# Designing a minibinder against RecX

The target is RecX, a bacterial protein that regulates the recombinase RecA. Its binding site is mostly helical, with exposed aromatic side chains among acidic and basic ones.

Target sequence: MARIMELGYLDDAEYTLRRARLLAERGYGDFSIESSLEGLGLPAQMIYDALMKIREEFAEENRIAMLMEKRDGTNRQKMIRFLAGRGFPFDKILNVMGGDD

Starting binder, 91 residues: MKLFYSEFAKNFKNLSEEEKLKYRRKVKIEMHISHMAIFLYEENPNATKEQVKASFLKNVKGYLGIKLTDEEIEDVVKLLYKMLKKLNKSR

Folding the sequences together gives this model.
């Protein structure tokens, strides 16, 4: 729901950043975070500014590594599907998993 | 293989509105084909390039909701096929 946006006087940039940070901490990639924030009607510039800052705080590679540690024992194909579903870039998934041939 | 959406955000604010739309469109396409590469790897890992193109065209409307030029389709299919081959090699 975009109720905060409907009020019109809240700091959308601060909301965008806080929401992006929460999603990153939950193990979502930047594509999924972007899609979620677009769905709330937030402006593209605010979304990408937030994503740049969140990448500095918690890089996608570190989010991937965190998820792989929590799901230790998951086979490679299932892990790749899981990480892709979380919105991580294909090349980063393979690099962190050691599949860069 | 380079997926440019992982690099896009640094210059976004300096782009014209037309350039911003093109950039976001390209990012969405590249992310979508990453999911398709994984799907093809599971369902038809030995797909030929023609089969990859057919699979992409069958699914593009349902995922992207956008119309692609013929040039864009060829570029995307090349990238999608390369991703599938990389998955097959990295097994």
């Amino acid at each position: 729901m975009a109720r905060i946006m409907e009020l019109g006087y809240l700091d959308d940039a601060e909301y965008t950043l806080r929401r992006a940070r929460l999603l990153a901490e939950r193990g979502y990639g930047d594509f999924s975070i972007e899609s979620s924030l677009e769905g709330l009607g937030l402006p593209a510039q605010m979304i990408y500014d937030a994503l740049m800052k969140i990448r500095e705080e918690f890089a996608e590679e570190n989010r991937i590594a965190m998820l792989m540690e929590k799901r230790d024992g998951t086979n490679r194909q299932k892990m790749i599907r899981f990480l892709a579903g979380r919105g991580f870039p294909f090349d980063k998934i393979l690099n962190v998993m050691g599949g860069d041939d | 293989m380079k997926l440019f959406y992982s690099e896009f955000a640094k210059n976004f604010k300096n782009l014209s509105e037309e350039e911003k739309l093109k950039y976001r469109r390209k990012v969405k396409i590249e992310m979508h084909i990453s999911h398709m590469a994984i799907f093809l790897y599971e369902e038809n890992p030995n797909a030929t390039k023609e089969q990859v193109k057919a699979s992409f065209l069958k699914n593009v409307k349902g995922y992207l909701g956008i119309k692609l030029t013929d040039e864009e389709i060829e570029d995307v299919v090349k990238l999608l096929y390369k991703m599938l081959k990389k998955l097959n090699k990295s097994r």

None of these binders has been made or assayed, so every structure and outcome is a prediction. Substitutions always refer to the binder, and each variant is built on and compared with the current lead, initially the starting binder.

## F8I/V27R

Q: Binder loop residue F8 lies against target Y48 and L51, and V27, in helix 1, against target F31. What does F8I/V27R do?

A: It ranks better and becomes the current lead. I8 meets target Y48, M52 and R55. R27 keeps the F31 contact and forms a salt bridge with target E34, a plausible gain despite the nearby positive R55. Neither substitution can be credited separately.

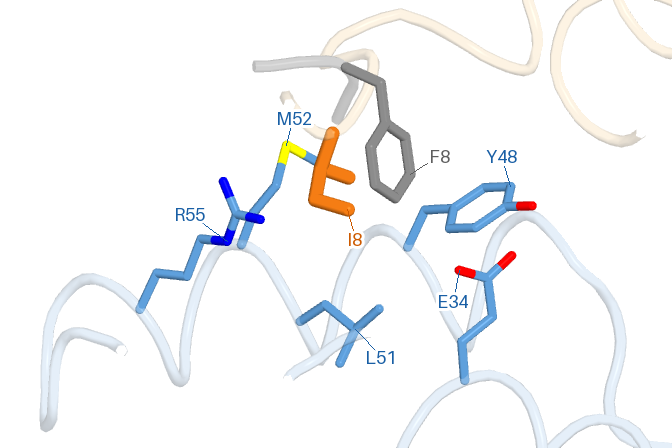
F8I near target Y48, L51, M52 and R55, with the old side chain gray, the new one orange and target residues blue. The close-ups each come from a single predicted structure, whose polar contacts are dashed; some don't hold up in repeat predictions, and the text doesn't count them.

## R27A

Q: Binder R27 touches target F31 and pairs with E34. How does R27A fare?

A: Predicted affinity is lower. Alanine only grazes F31, the salt bridge disappears and the binder shifts. Arginine's reach and charge probably help anchor helix 1.

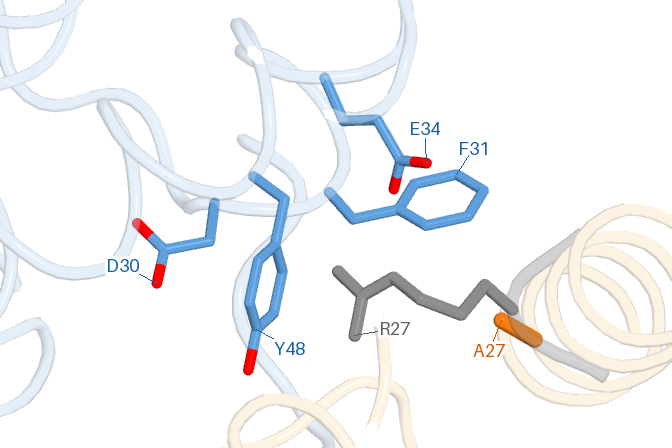
R27A with target D30, F31, E34 and Y48.

## R27V/M31I

Q: Binder R27 and M31 both contact target F31 from helix 1. What follows from R27V/M31I?

A: The variant ranks far worse, and its placement is unreliable. Valine cannot bridge to target E34, but the starting binder docks with V27, so the branched I31 may share the blame.

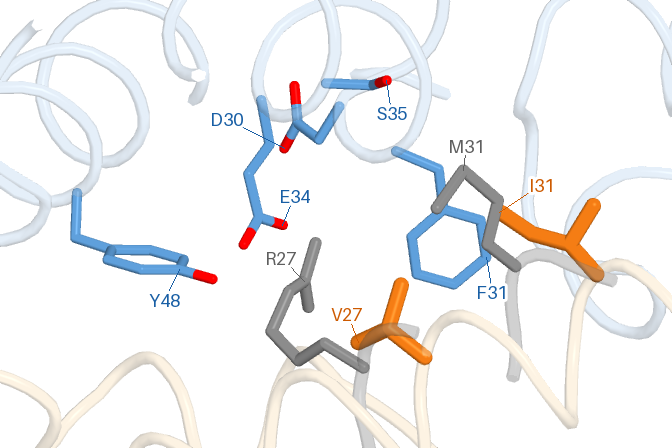
R27V/M31I with target F31, E34 and S35.

## I8E/Y41T

Q: Binder I8 contacts target Y48, M52 and R55, while Y41, in helix 1, rests against target Q77. What about I8E/Y41T?

A: It comes out behind in the prediction. T41 hydrogen-bonds to Q77, but E8 merely brushes Y48. A carboxylate probably suits this largely nonpolar patch poorly, though Y41T may also contribute.

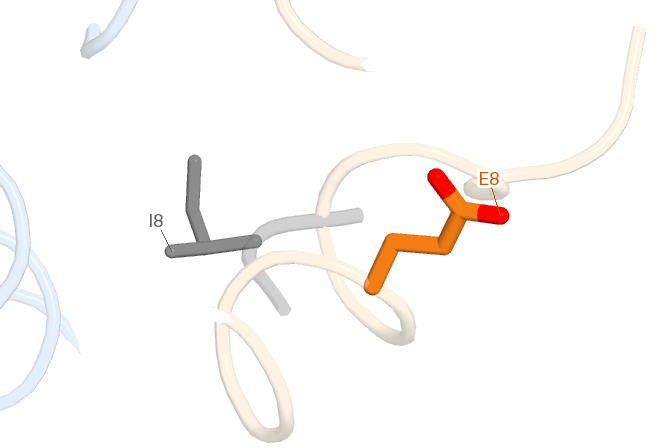
I8E, with the old binder overlaid on the new pose and no target residue near enough to draw.

## I8Q/K10Y

Q: In the same loop as I8, binder K10 touches target M52. How does I8Q/K10Y compare?

A: The modelled interface deteriorates. Y10 reaches target R55, but Q8 makes no lasting contact, and the loop loses backbone hydrogen bonds to target R55 and Q45. This again suggests that position 8 needs hydrophobic character.

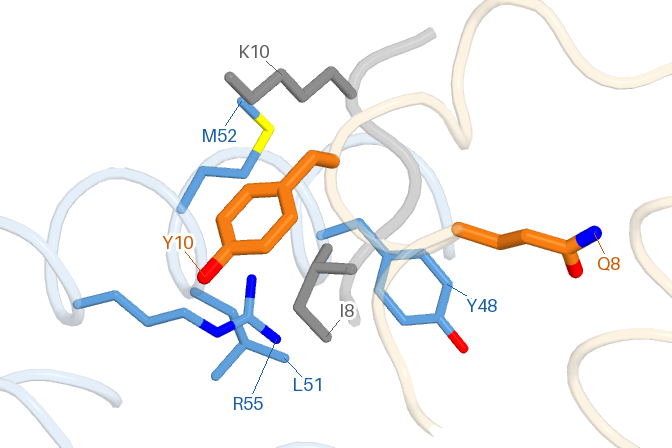
I8Q/K10Y with target Y48, L51, M52 and R55.

## L87D

Q: Binder L87, in helix 3, sits against target F90. What happens with L87D?

A: It ranks worse, with no dependable docking. Burying a charge against an aromatic ring is probably costly.

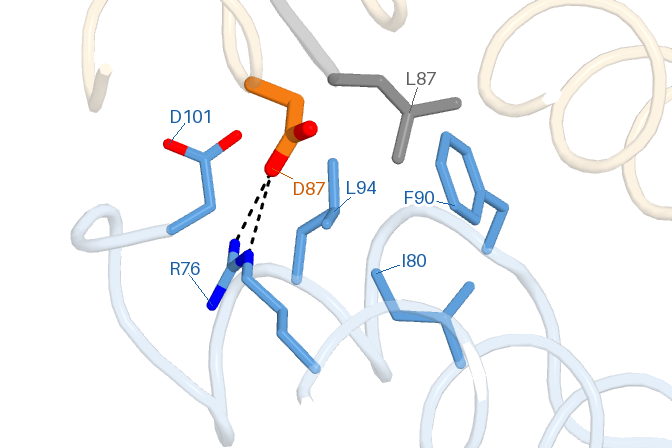
L87D with target R76, I80, F90 and L94.

## L3F/M83E

Q: Binder loop residue L3 skims target D91, and M83, in helix 3, contacts target F90. What is predicted for L3F/M83E?

A: The variant is expected to be a weaker binder. F3 finds no stable partner. E83 still meets F90, likely a poor setting for a charge, and binder S34 and K86 lose contact with target F90 and L94, respectively.

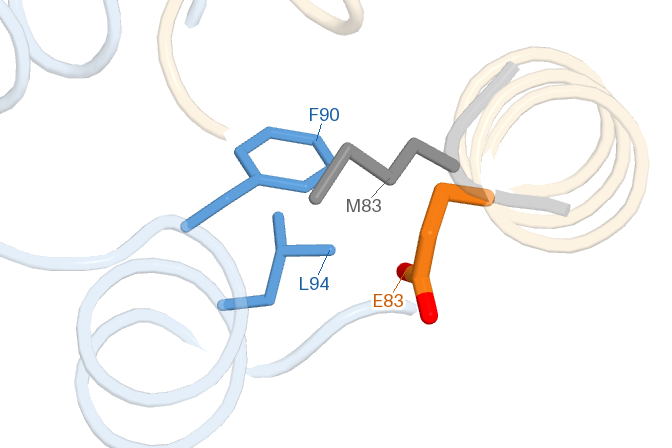
M83E with target F90 and L94.

## K13S

Q: Binder loop residue K13 touches target Q45 and hydrogen-bonds to it through the backbone. Does K13S matter?

A: The ranking is essentially unchanged, and K13 stays. Serine keeps the contact without the hydrogen bond, suggesting that little depends on this lysine.

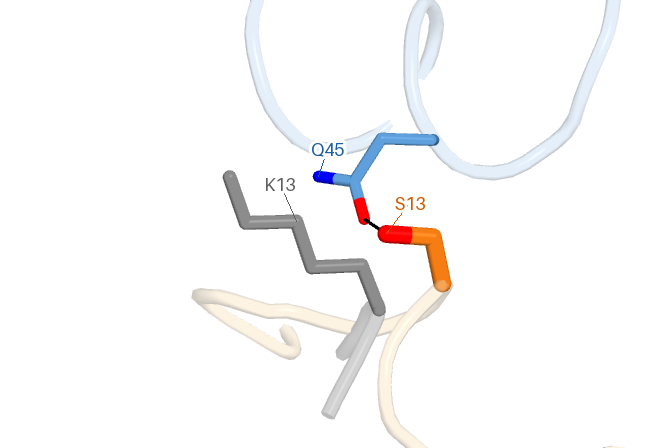
K13S with target Q45.

## E42Q/K86Y

Q: Binder E42, in helix 1, forms a salt bridge with target R81, and K86, in helix 3, lies against target L94. How does E42Q/K86Y perform?

A: Predicted affinity is lower. Y86 still meets L94, while Q42 touches and hydrogen-bonds to R81. Losing the charge pair is a plausible cost, although it is not tested alone.

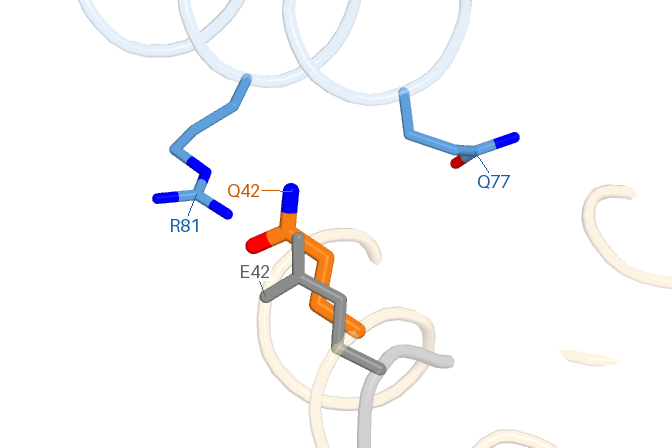
E42Q with target Q77 and R81.

## K86R

Q: Binder K86 contacts target L94. What changes with K86R?

A: The modelled interface improves, making this the current lead. R86 keeps L94 and adds a salt bridge to target D91 and a hydrogen bond to target N95. Arginine's longer reach and broad guanidinium group likely let it serve both partners.

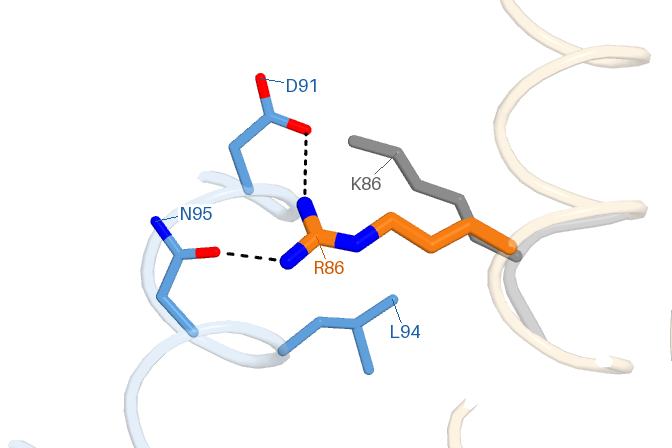
K86R with target D91, L94 and N95.

## A37S/I38V

Q: In helix 1, binder A37 grazes target F90, and I38 nestles against target I80 and R81. Where does A37S/I38V rank?

A: It ranks worse. Both new residues touch F90, but the shorter V38 loses I80, and binder R86 loses its bridge to target D91. Those losses may outweigh the gains.

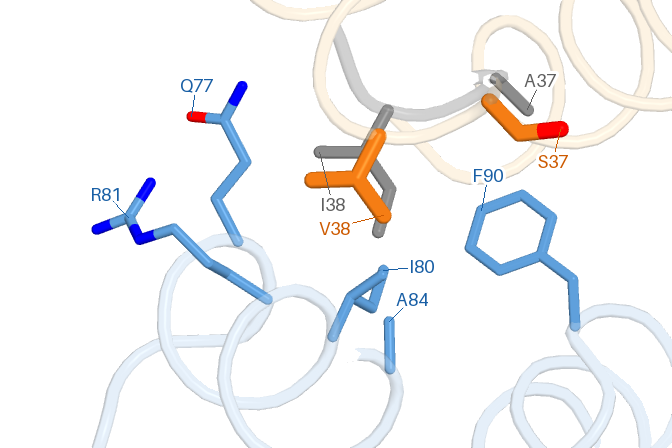
A37S/I38V with target I80, R81 and F90.

## S34V/R91N

Q: Binder S34, in helix 1, touches target F90 and hydrogen-bonds to its backbone, while terminal R91 has no regular partner. What does S34V/R91N do?

A: It comes out far behind in the prediction. V34 contacts target A84 and F90 without the hydrogen bond, and N91 brushes target R76. Binder F12 and R24 lose target Q45 and A44, respectively. These contacts do not clearly explain so large a drop.

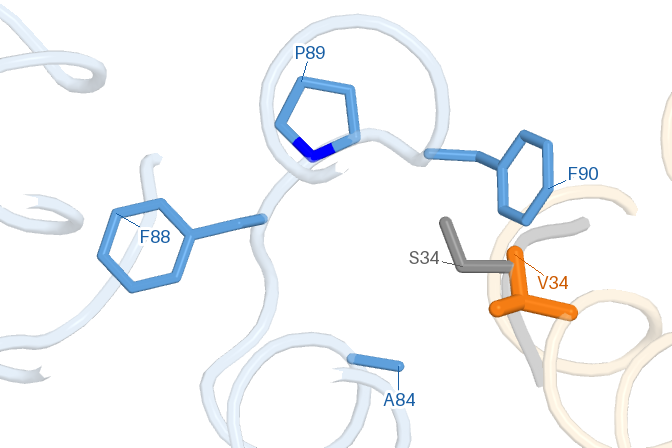
S34V with target A84, P89 and F90.

## M31W/S34T

Q: Binder M31 touches target F31, a helical turn from S34 and its bond to target F90. How does M31W/S34T fare?

A: Predicted affinity is much higher, and the variant becomes the current lead. W31 spans target F31, S32 and G87 and hydrogen-bonds to the backbone of target A84. T34 keeps the F90 contact without serine's hydrogen bond. The indole's broad face and NH group offer a likely explanation, but the substitutions are not tested separately.

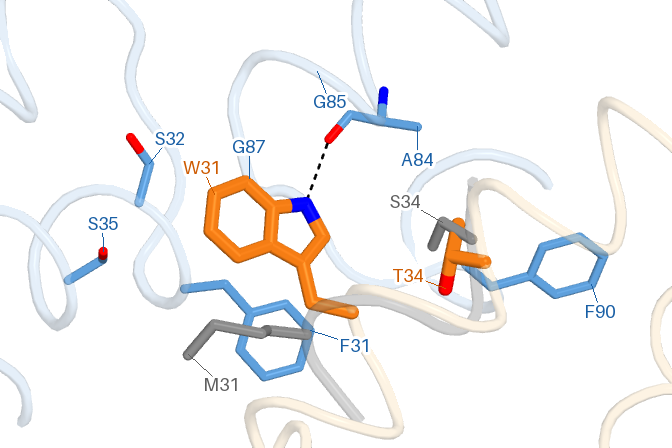
M31W/S34T with target F31, S32, A84, G87 and F90.

## E30D/M83Q

Q: Binder E30, in helix 1, leans on target F31, and M83 on target F90. What results from E30D/M83Q?

A: It ranks far worse and cannot be placed with confidence. Shortening residue 30 or making residue 83 polar could each disturb packing against an aromatic ring.

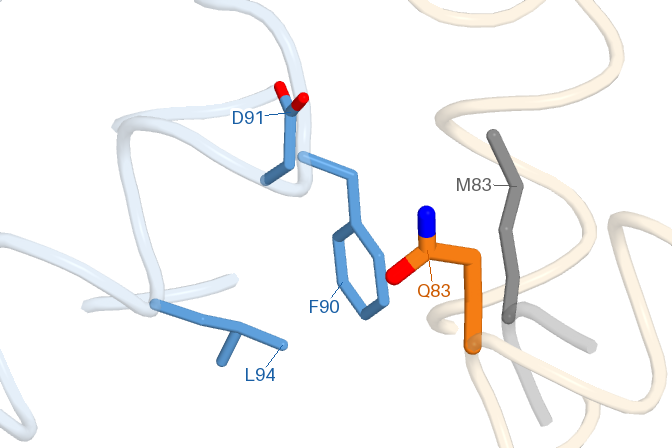
M83Q with target F90, D91 and L94.

## M83Q

Q: What does M83Q do by itself at the contact with target F90?

A: The modelled interface deteriorates sharply. Q83 still touches F90, but binder W31 loses its hydrogen bond to target A84. As with glutamate, a polar tip seems a poor replacement for methionine beside this ring.

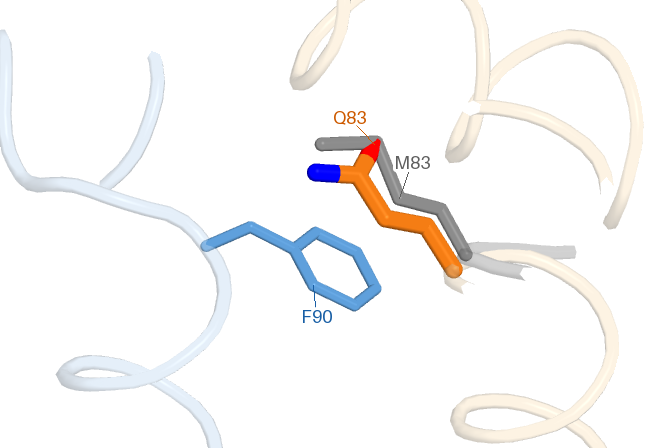
M83Q alone, with target F90.

## L64G/M83Q

Q: Binder L64, in helix 2, makes no consistent target contact, whereas M83 meets target F90. How does L64G/M83Q compare?

A: The variant is expected to be a much weaker binder. G64 stays off the interface and Q83 still meets F90. Glycine may loosen the helix, but M83Q could account for the drop.

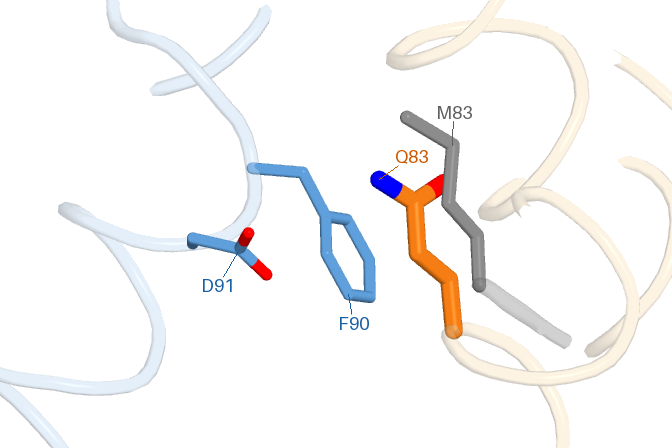
M83Q in the L64G/M83Q variant, with target F90 and D91.

## I8L/K28A

Q: Binder I8 now contacts target Y48, L51, M52 and R55, and K28, in helix 1, pairs with target E38. What about I8L/K28A?

A: It ranks worse. L8 loses Y48, A28 gives up the salt bridge, and binder R24 loses packing against target E38, A44 and Y48. Side-chain shape, charge or both may be responsible.

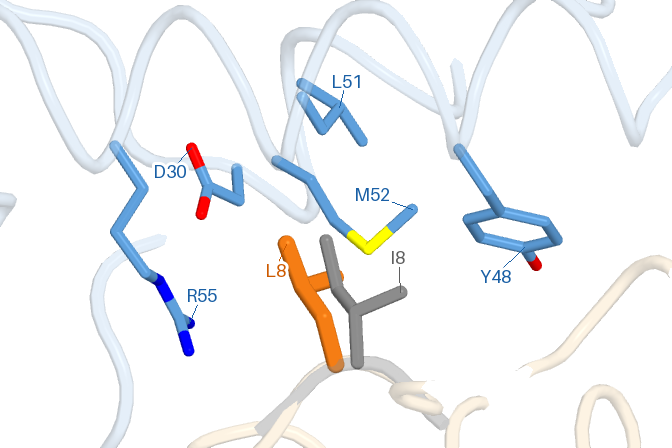
I8L with target Y48, L51, M52 and R55.

## Y23F

Q: Binder Y23, in helix 1, rests against target Y48. What is the effect of Y23F?

A: Predicted affinity is about the same, and Y23 is retained. Phenylalanine preserves the contact, so the hydroxyl appears dispensable.

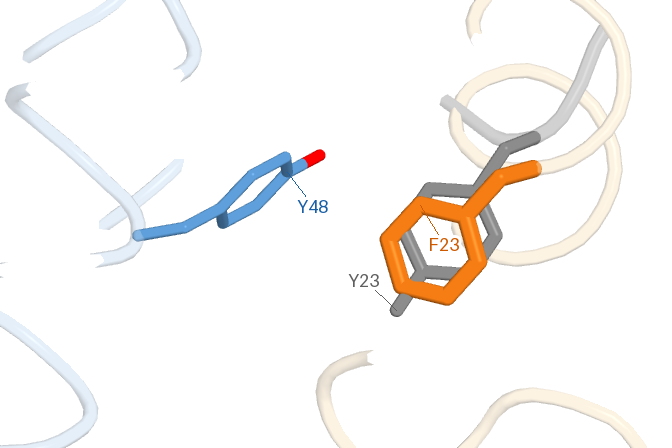
Y23F with target Y48.

## I38V/M83Q

Q: Binder I38 contacts target I80 and R81, and M83 contacts target F90. How does I38V/M83Q turn out?

A: It comes out far behind in the prediction. V38 trades I80 for F90, Q83 stays against F90, and binder W31 again loses its bond to target A84. M83Q alone causes a large drop, leaving valine's share unclear.

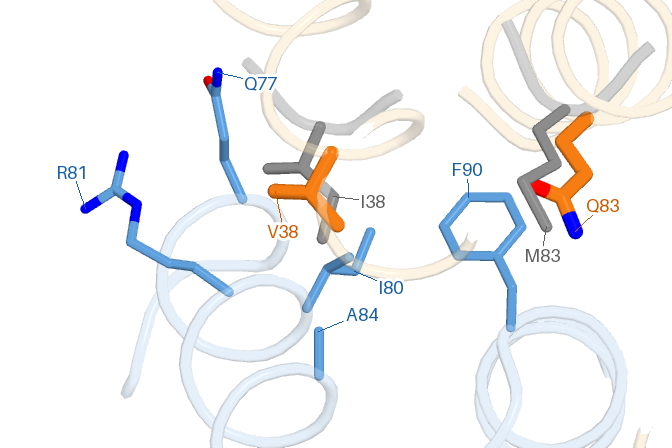
I38V/M83Q with target I80, R81 and F90.

## The resulting design

The best design carries F8I/V27R/M31W/S34T/K86R. It ranks far better than the starting binder, with a confidently predicted interface.

Final sequence: MKLFYSEIAKNFKNLSEEEKLKYRRKRKIEWHITHMAIFLYEENPNATKEQVKASFLKNVKGYLGIKLTDEEIEDVVKLLYKMLKRLNKSR

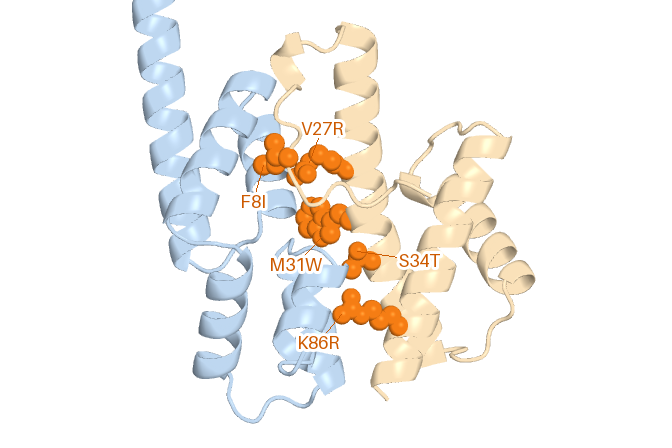
The whole final complex, with the target pale blue, the binder pale orange and side chains that differ from the start as orange spheres.

## What RecX wants from a binder

The predictions favor nonpolar cover for the target's exposed rings: binder W31 against target F31, M83 and L87 against target F90, and I8 against the Y48 patch. They also favor keeping binder I38 beside target I80. The evidence is most direct at positions 83 and 87, since W31 arrives together with T34, and positions 8 and 38 change only in pairs.

Around these contacts, long charged side chains are favored: binder R27 for target E34, and R86 for target D91 and N95. Paired substitutions give weaker support to binder K28 for target E38 and E42 for target R81. Binder position 13 tolerates serine, and position 23 phenylalanine.

The predictions argue against polar or charged residues at binder positions 8, 83 and 87, and against shortening side chains that make salt bridges.